Target: type VI secretion system lipoprotein TssJ, from Bacteria.

Target sequence: MWGKGCAGALLAFGLCGCTGGLDPAMVPVEAKISGTVWFRGPWPPPDSLLDLRVVAFQVYPPTNVLEEVLGGRALFSERLPAAPSVERASYEITVPQPPMVFRYIIVAQQYGPDIFRHWRVIGVYTRDTVSYRPDSLWVEPGGVYPNVNIQVDFERLPPQPFP

Starting binder: QHLSSSERQKIMRRRLRRFIRFMISQGGSPESVREVARYFLRKGREEEMPEFLELFRREMERERRRRRRRRRRRRRR

The predicted pose of the binder on its target:
Amino acid sequence: MWGKGCAGALLAFGLCGCTGGLDPAMVPVEAKISGTVWFRGPWPPPDSLLDLRVVAFQVYPPTNVLEEVLGGRALFSERLPAAPSVERASYEITVPQPPMVFRYIIVAQQYGPDIFRHWRVIGVYTRDTVSYRPDSLWVEPGGVYPNVNIQVDFERLPPQPFP
Amino acid sequence: QHLSSSERQKIMRRRLRRFIRFMISQGGSPESVREVARYFLRKGREEEMPEFLELFRREMERERRRRRRRRRRRRRR
């Protein structure tokens, strides 16, 4: 009387098999890093300001800028404005394949014509502008990180990691 | 496994094109092209060199056409 209908109804309670549709690895959701760069002190001469970029490295110290960028491990912003009247600049970096961890986020100045060797660091994303120990940024799929701010003091440059 | 071959190639091409635009913003010198070629050879990535050179050539020609159009407009004005 009851046994046939009850057994069938209990098997229909297989409602717990509902998790198969979520696979974030099948559809990468890019992330974004953004912030403000603040400049103080005397700007260097114009002929040493060939380019300015925010660069995000996954390693600290990076051994070679070209290798990190061409290897897809470092990302860079659009060109920043570079003139003595500039007090601040906004930047954005799109992270196309999160998750990623950035351990060294910097402002890089191109000071000479060699686009691979003539870079120096003028600012570091850090909590400590005395030591300049880099802060890390853990970037998750779809993450938005809007306050990655960097101070540049032309009278006190951070340690230079490139040979 | 999670990304198709087509998706990986699209991401790689976008990255490469962005780097090429940086090179061109600096004048696109033959020396800079040679430096990238040396990198690909040193890393055993020489199979990527034809696509790099083709993308670089296309972007340089687009920039040269833009410069020629600007010069013609200046002469007429």

Every structure and every verdict on binding here is a computed prediction of how good the interface looks; nothing has been tested at the bench.

The first mutant carries three swaps in the binder: Leu3 to Met, Glu35 to Lys and Arg42 to His. The complex between the target and this triple variant is predicted to bind far less tightly than the working design, which stays as it is. Leu3, in the N-terminal loop, rests on the target's Pro28. On helix 2, Glu35 lies against the target's Phe116 and pairs with its Arg117, while Arg42 pairs with its Glu67. The model finds no placement it trusts for the mutant, so no new contacts can be read. Lys35 would bring positive charge towards Arg117, which may be part of the trouble, but the three swaps are not separated.

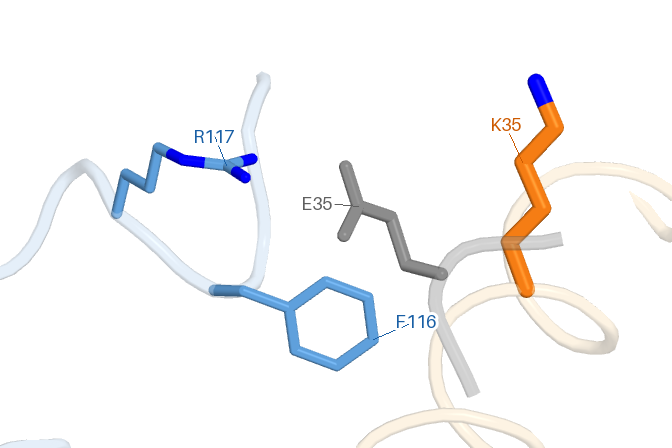
Close-up of Glu35 to Lys, the variant laid onto the earlier design's pose, with the old side chain gray, the new one orange and the target's Phe116 and Arg117 blue. In every panel, a dashed line is a polar contact in that particular model; the text goes by what most predictions agree on, which may be fewer bonds.

The next mutant combines His2 to Pro, Leu3 to Ala and Ser32 to Gly. It binds the target about as well as the working design, probably, and is not carried forward. His2 only grazes the target's Met26, and Pro2 has no lasting contact. Ala3 loses Leu3's hold on the target's Pro28. On helix 2, Ser32 sits against the target's Ile115 and Phe116, and Gly32 just brushes them. These contacts are perhaps minor ones, since thinning all of them together costs nothing visible in the prediction.

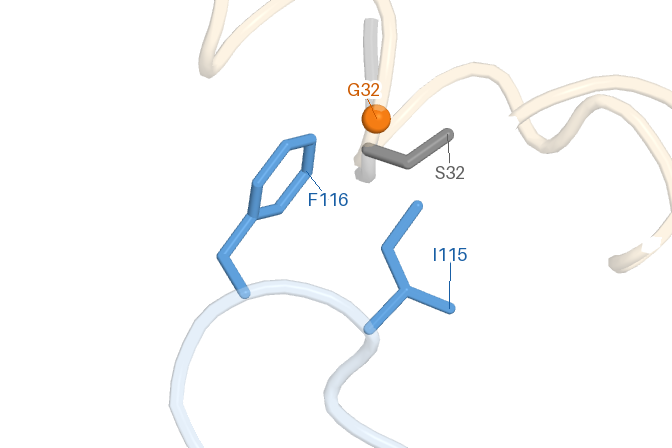
Close-up of Ser32 to Gly, with the target's Ile115 and Phe116.

A single swap follows on helix 1: Glu7 to Gln. The predicted verdict is improved binding, so Gln7 enters the working design. The contacts say little about why. Glu7 touches the target's Met26 only lightly, and Gln7 touches its Pro28 just as lightly. Both neighbors are nonpolar, so a side chain without a charge may suit the spot better, but that is a tentative reading of a very thin contact.

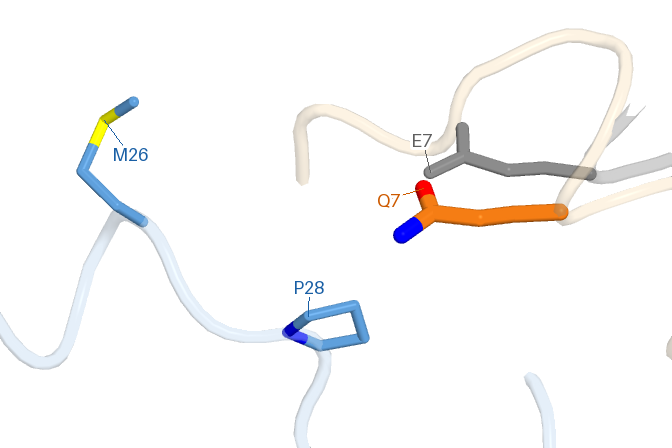
Close-up of Glu7 to Gln, with the target's Met26 and Pro28.

Three swaps come together in the next mutant: Arg15 to Lys and Phe19 to Ile on helix 1, and Glu35 to Pro on helix 2. From what the model says, the combination likely diminishes binding, and by a large margin; the working design is kept. Arg15 lies on the target's Gly72. Phe19 fills a nonpolar patch made by the target's Leu66, Val69, Leu70 and Phe116. Glu35 again brings its contact with Phe116 and its salt bridge with Arg117. No trusted pose comes back. Pro35 cannot carry the negative charge that pairs with Arg117, a plausible contributor, though the blame cannot be divided among the three.

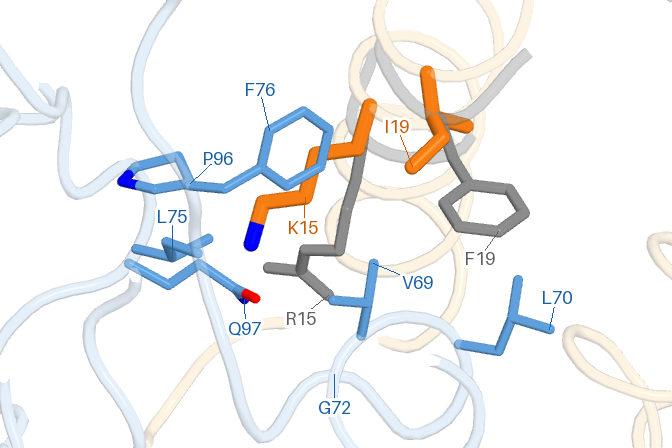
Close-up of Phe19 to Ile and Arg15 to Lys, the variant laid onto the earlier design's pose, with the target's Val69, Leu70, Gly72, Leu75, Phe76, Pro96 and Gln97.

Now Leu16 to Glu, Gln26 to Phe and Val36 to Ala are tried as one mutant. For binding to the target, this set is harmful, strongly so in the prediction, and it is dropped. Leu16, on helix 1, skims the target's Leu70. Gln26, on the same helix, hydrogen-bonds to the target's Gln110 and lies against its Ile115. Val36, on helix 2, covers part of the target's Phe116. The mutant has no dependable pose to compare. One likely problem is Phe26, which cannot replace the hydrogen bond Gln26 makes with its side chain.

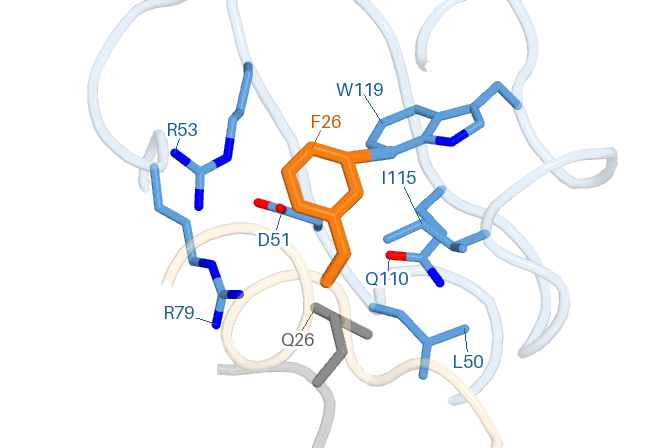
Close-up of Gln26 to Phe, with the target's Leu50, Asp51, Arg53, Arg79, Gln110, Ile115 and Trp119.

Position 26 on helix 1 is changed again, this time alone: Gln26 to Arg. Binding to the target under this swap is predicted to be badly impaired, and Gln26 stays. On paper the new side chain does more. Arg26 keeps the hydrogen bond to the target's Gln110, adds one to the backbone of Leu50 and forms a salt bridge with Asp51. It also comes close to the target's Arg79, loses Gln26's packing on Ile115, and coincides with the loss of Leu3's contact with Pro28. Repulsion between the two arginines may offset the gains, but the contacts do not fully explain so large a drop.

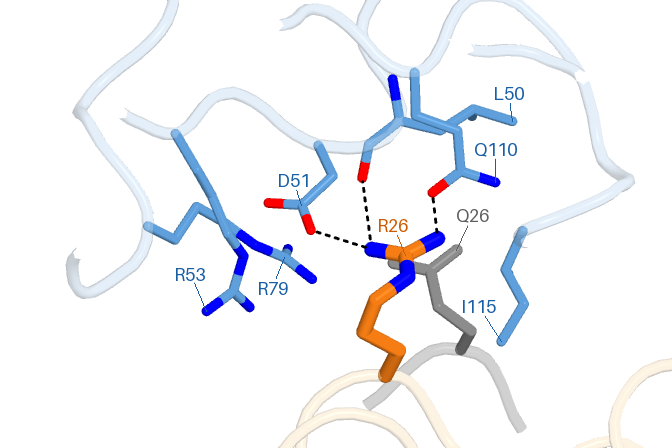
Close-up of Gln26 to Arg, with the target's Leu50, Asp51, Arg53, Arg79, Gln110 and Ile115.

The next mutant changes three nonpolar residues of helix 1: Ile11 to Lys, Phe19 to Tyr and Phe22 to Tyr. The complex between the target and this variant is predicted to bind much less tightly than the working design, which is retained. Ile11 rests on the target's Pro96 and Gln97. Phe19 sits among Leu66, Val69, Leu70 and Phe116, and Phe22 among Phe76, Ile115 and Trp119, all on the target. The model cannot place the mutant with confidence. All three swaps add polarity on a largely nonpolar face, which probably hurts, though none is tested by itself.

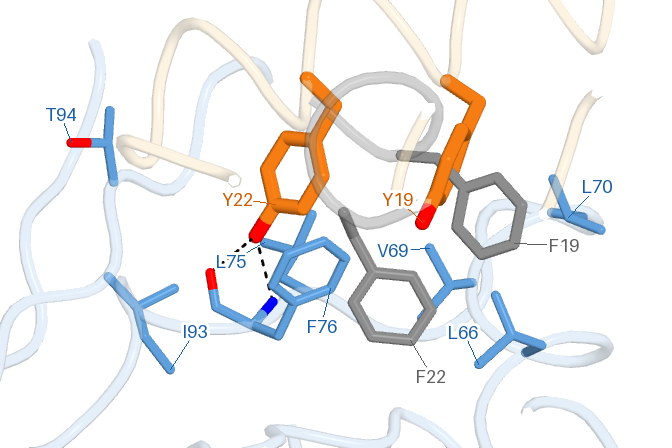
Close-up of Phe19 to Tyr and Phe22 to Tyr, with the target's Leu66, Val69, Leu70, Leu75, Phe76, Ile93 and Thr94.

Gln7 to Leu, Leu16 to Ala and Arg18 to Ala make up the next mutant, all on helix 1. It binds the target far worse, probably, and the working design does not change. Gln7 and Leu16 have only faint contacts, with the target's Pro28 and Leu70. Arg18 does much more: it lies on the target's Phe76, hydrogen-bonds to that residue's backbone and pairs with Glu78, despite having Arg53 nearby. The mutant's own pose is not reliable. Ala18 has neither the charge nor the length for these jobs, so it is a reasonable suspect within the trio.

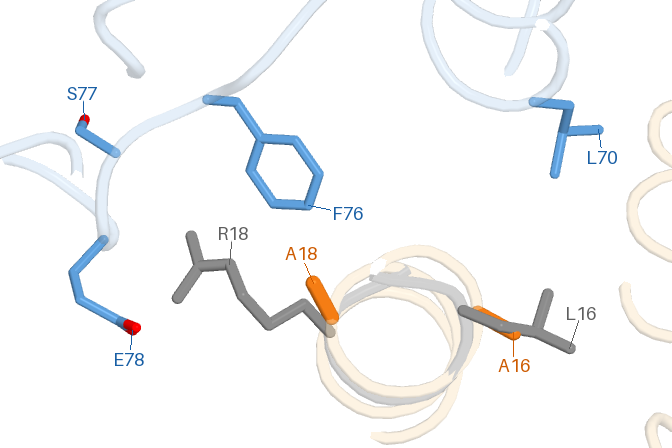
Close-up of Arg18 to Ala and Leu16 to Ala, the variant laid onto the earlier design's pose, with the target's Leu70, Phe76, Ser77 and Glu78.

Helix 1 takes three more swaps: Ile11 to Pro, Arg14 to Glu and Phe22 to Leu. The predicted verdict is strongly reduced binding, and none is kept. Here the pose can be read. Pro11 stays on the target's Gln97 but leaves Pro96. Arg14 has a salt bridge with the target's Glu30, and Glu14 touches nothing steadily. Leu22 holds on to Phe76 but gives up Ile115 and Trp119. Elsewhere, Arg15 gains Leu75, while Leu3 loses Pro28 and Gln97 and Ser32 loses Ile115. Like charges at Glu14 and Glu30 would be expected to hurt, but the smaller Leu22 may matter too.

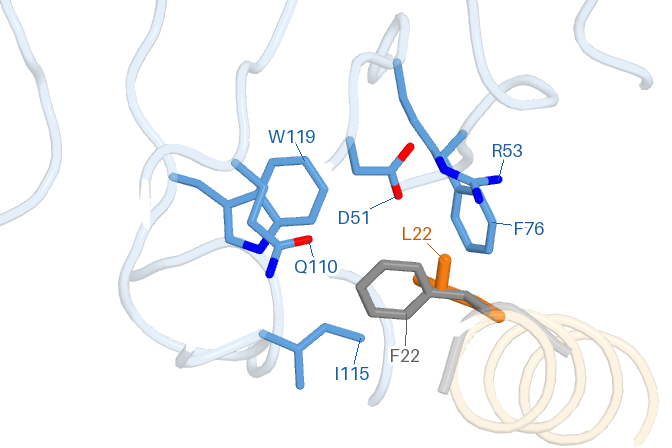
Close-up of Phe22 to Leu, with the target's Asp51, Arg53, Phe76, Gln110, Ile115 and Trp119.

One swap on helix 2 comes next: Ser32 to Gln. From what the model says, it likely diminishes binding, and heavily, so Ser32 remains. Ser32 lies against the target's Ile115 and Phe116. Gln32 keeps the first and loses the second, and Leu3 drops its contact with Pro28 at the far end of the interface. A longer polar side chain may simply be too large for this nonpolar spot.

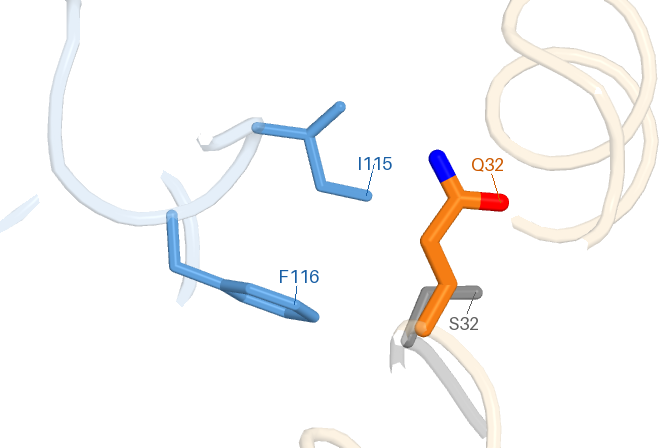
Close-up of Ser32 to Gln, with the target's Ile115 and Phe116.

The following mutant joins Ile11 to Val and Arg14 to Ser on helix 1 with Arg45 to Phe on helix 3. For binding to the target, the trio is predicted to be very harmful, and the working design stands. Ile11 rests on the target's Pro96 and Gln97, Arg14 pairs with its Glu30, and the side chain of Arg45 hydrogen-bonds to the backbone of its Leu70. No convincing pose emerges. Ser14 cannot form the salt bridge and Phe45 cannot form the hydrogen bond, so lost polar partners are a fair guess at the cause.

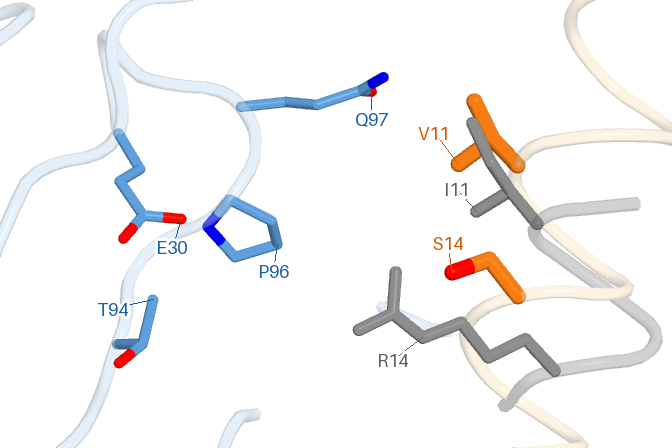
Close-up of Ile11 to Val and Arg14 to Ser, with the target's Glu30, Thr94, Pro96 and Gln97.

Phe19 to Ile on helix 1 is now paired with two swaps near the C-terminus, Arg74 to Gly and Arg76 to Pro. Binding to the target under this set is predicted to be improved, and all three swaps join the working design. Ile19 keeps the target's Val69 and Leu70 but gives up Leu66 and Phe116. Binder residues 74 and 76 have no steady target contact before or after. Phe22 moves from the target's Phe76 to its Asp51. Ile19 is smaller but still nonpolar, which may suit the patch; the contact list, shorter at this position, does not itself explain the gain, and the tail swaps may share in it.

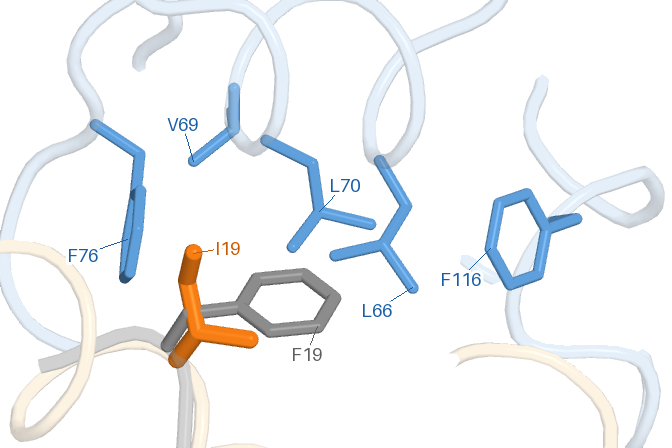
Close-up of Phe19 to Ile, with the target's Leu66, Val69, Leu70, Phe76 and Phe116.

On this updated design, the next mutant carries Arg18 to Lys, Gln26 to Arg and Ser32 to Gln. The complex between the target and this variant is predicted to bind far less tightly than the working design, which is kept. Lys18 retains the contact with the target's Phe76, the hydrogen bond to its backbone and the salt bridge with Glu78. Arg26 again pairs with Asp51 and again nears Arg79. Gln32 stays on Ile115, while Val36 loses Phe116. The swaps at 26 and 32 each did badly alone in the earlier background, so they are the likelier causes here.

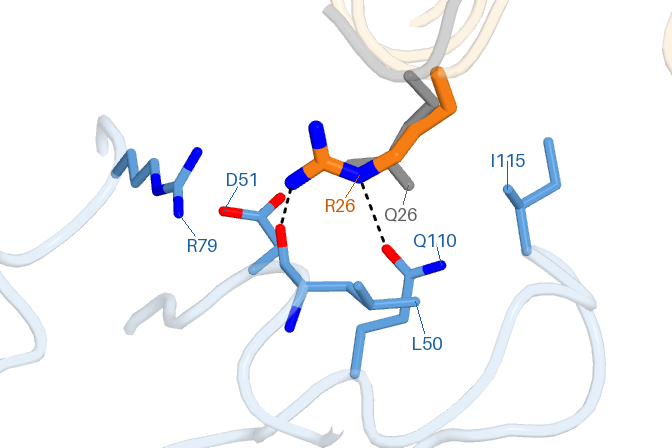
Close-up of Gln26 to Arg, with the target's Leu50, Asp51, Arg79, Gln110 and Ile115.

Ile11 to Leu, Arg18 to Lys and Glu51 to Ala form the next mutant. It binds the target about equally, probably, and is not adopted. Leu11 rests on the target's Gln97 just as Ile11 does. Lys18 keeps its grip on Phe76 and Glu78, losing only a hydrogen bond to the backbone of Ser77 and the closeness to Arg53. Residue 51 of the binder, on helix 3, has no steady contact either way. The two interface swaps preserve nonpolar character and positive charge, which fits the level result.

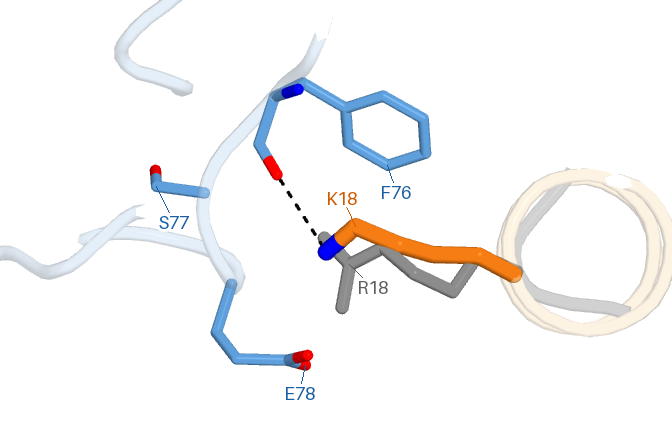
Close-up of Arg18 to Lys, with the target's Phe76, Ser77 and Glu78.

Position 19 is then changed alone: Ile19 to Ala. The predicted verdict is greatly reduced binding, and Ile19 stays. Ile19 covers the target's Val69 and Leu70 from the middle of helix 1. With Ala19 the model no longer gives a pose worth reading. Alanine is nonpolar too, so the likely shortfall is size: too little side chain to cover the patch.

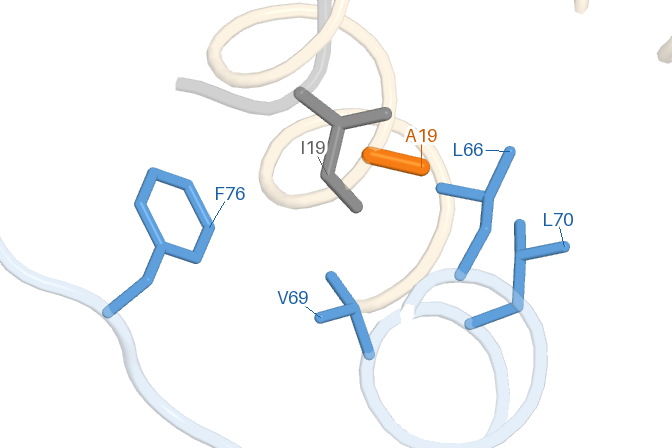
Close-up of Ile19 to Ala, with the target's Leu66, Val69, Leu70 and Phe76.

The same position changes again, in company: Ile19 to Glu, Ser32 to Ala and Glu35 to Ser. From what the model says, this mutant likely diminishes binding, by a wide margin, and the working design holds. The binder settles in a different pose, and none of the three new side chains keeps a steady target contact. Gone are Ile19 on Val69 and Leu70, Ser32 on Ile115, and Glu35 on Phe116 with its salt bridge to Arg117. A charge at position 19 facing nonpolar residues probably contributes, though the swaps are not isolated.

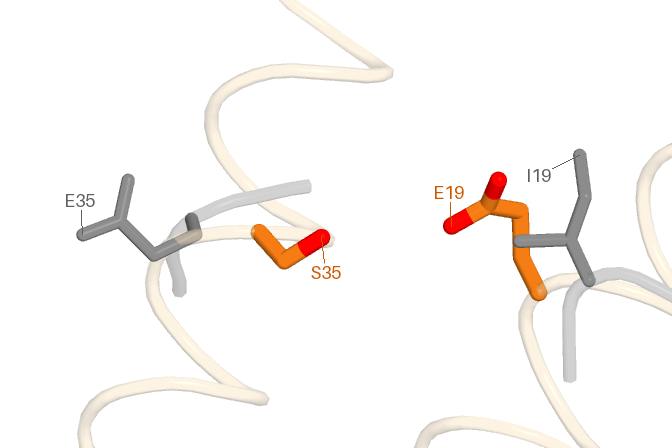
Close-up of Ile19 to Glu and Glu35 to Ser, the old binder laid onto the new pose, with no target residue close enough to be drawn.

One swap near the end of helix 1 follows: Ser25 to Gly. For binding to the target it is predicted to be harmful, plainly though not drastically, and it is left out. Ser25 only skims the target's Arg79, and Gly25 misses it. The larger changes are elsewhere: Phe22 trades Asp51 for Phe76, and Glu35 loses its salt bridge with Arg117. That lost charge pair may account for some of the decline.

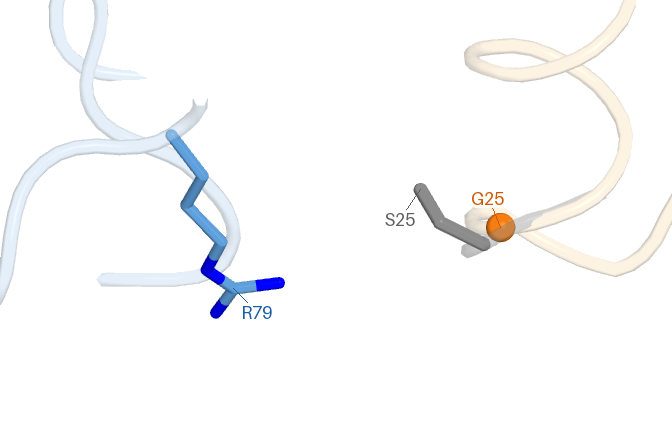
Close-up of Ser25 to Gly, with the target's Arg79.

The last mutant combines Gln1 to Lys, Phe22 to Val and Tyr39 to His. Binding to the target is predicted to be severely impaired, and the working design is unchanged. Gln1 lightly touches the target's Pro98 and Pro99. Phe22 lies against Asp51, Ile115 and Trp119. Tyr39, on helix 2, covers Glu67, Leu70 and Phe116 and hydrogen-bonds to the backbone of Gly71. The model offers no firm pose for the mutant. Val22 is smaller and not aromatic, so it probably covers less of the target, but His39 could be equally at fault.

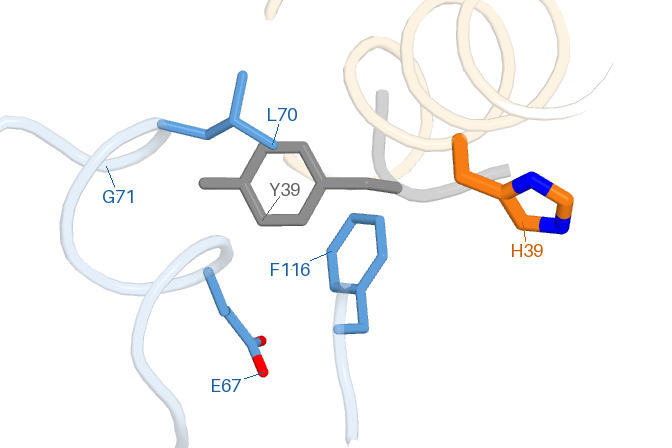
Close-up of Tyr39 to His, the variant laid onto the earlier design's pose, with the target's Glu67, Leu70, Gly71 and Phe116.

The best design overall is therefore the working design that gained Ile19, Gly74 and Pro76 on top of Gln7. It is predicted to bind better than the starting binder, with a confidently modelled interface.

Final binder: QHLSSSQRQKIMRRRLRRIIRFMISQGGSPESVREVARYFLRKGREEEMPEFLELFRREMERERRRRRRRRRRGRPR

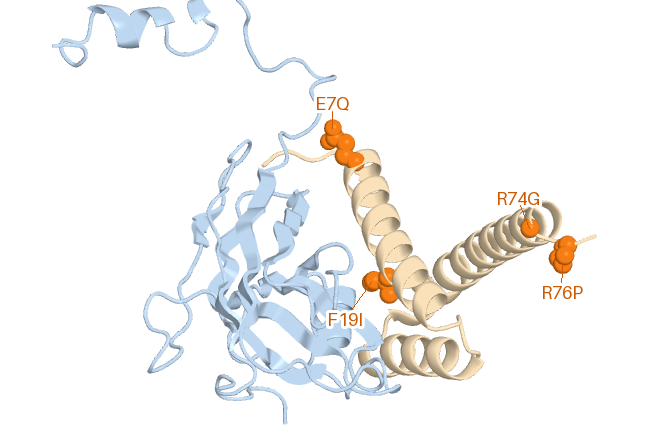
The whole final complex, with the target pale blue, the binder pale orange and the side chains that differ from the start shown as orange spheres.

For this target, the predictions favor a nonpolar stripe along helix 1 with charged residues around it. Position 19 wants a nonpolar side chain of real size: Ile and Phe both serve, Ala alone fails badly, and Tyr and Glu fail in company. Position 22 appears to want Phe, since Tyr, Leu and Val all appear in losing sets, though never alone. Position 11 accepts Ile or Leu; Lys, Pro and Val there appear only in sets that fail.

Around the stripe, charge should match the target. Position 18 wants a long positive side chain, Arg or Lys, to reach Glu78. Arg14 facing Glu30, Glu35 facing Arg117 and Arg42 facing Glu67 look worth keeping, though their replacements were tried only in groups. Gln26 is best left alone: Arg fails there by itself, even with a new salt bridge. Position 32 wants something small, as Ser and Gly are tolerated and Gln is not. Ser25 is better than Gly, and Tyr39 is probably worth keeping.

What to avoid, then, is polarity or charge pushed into the patch around Val69 and Leu70, bulk beside Ile115 and Phe116, and like charges set face to face. An extra contact is no guarantee of a better prediction, and a lighter one, as at positions 3 and 19, is not always a loss.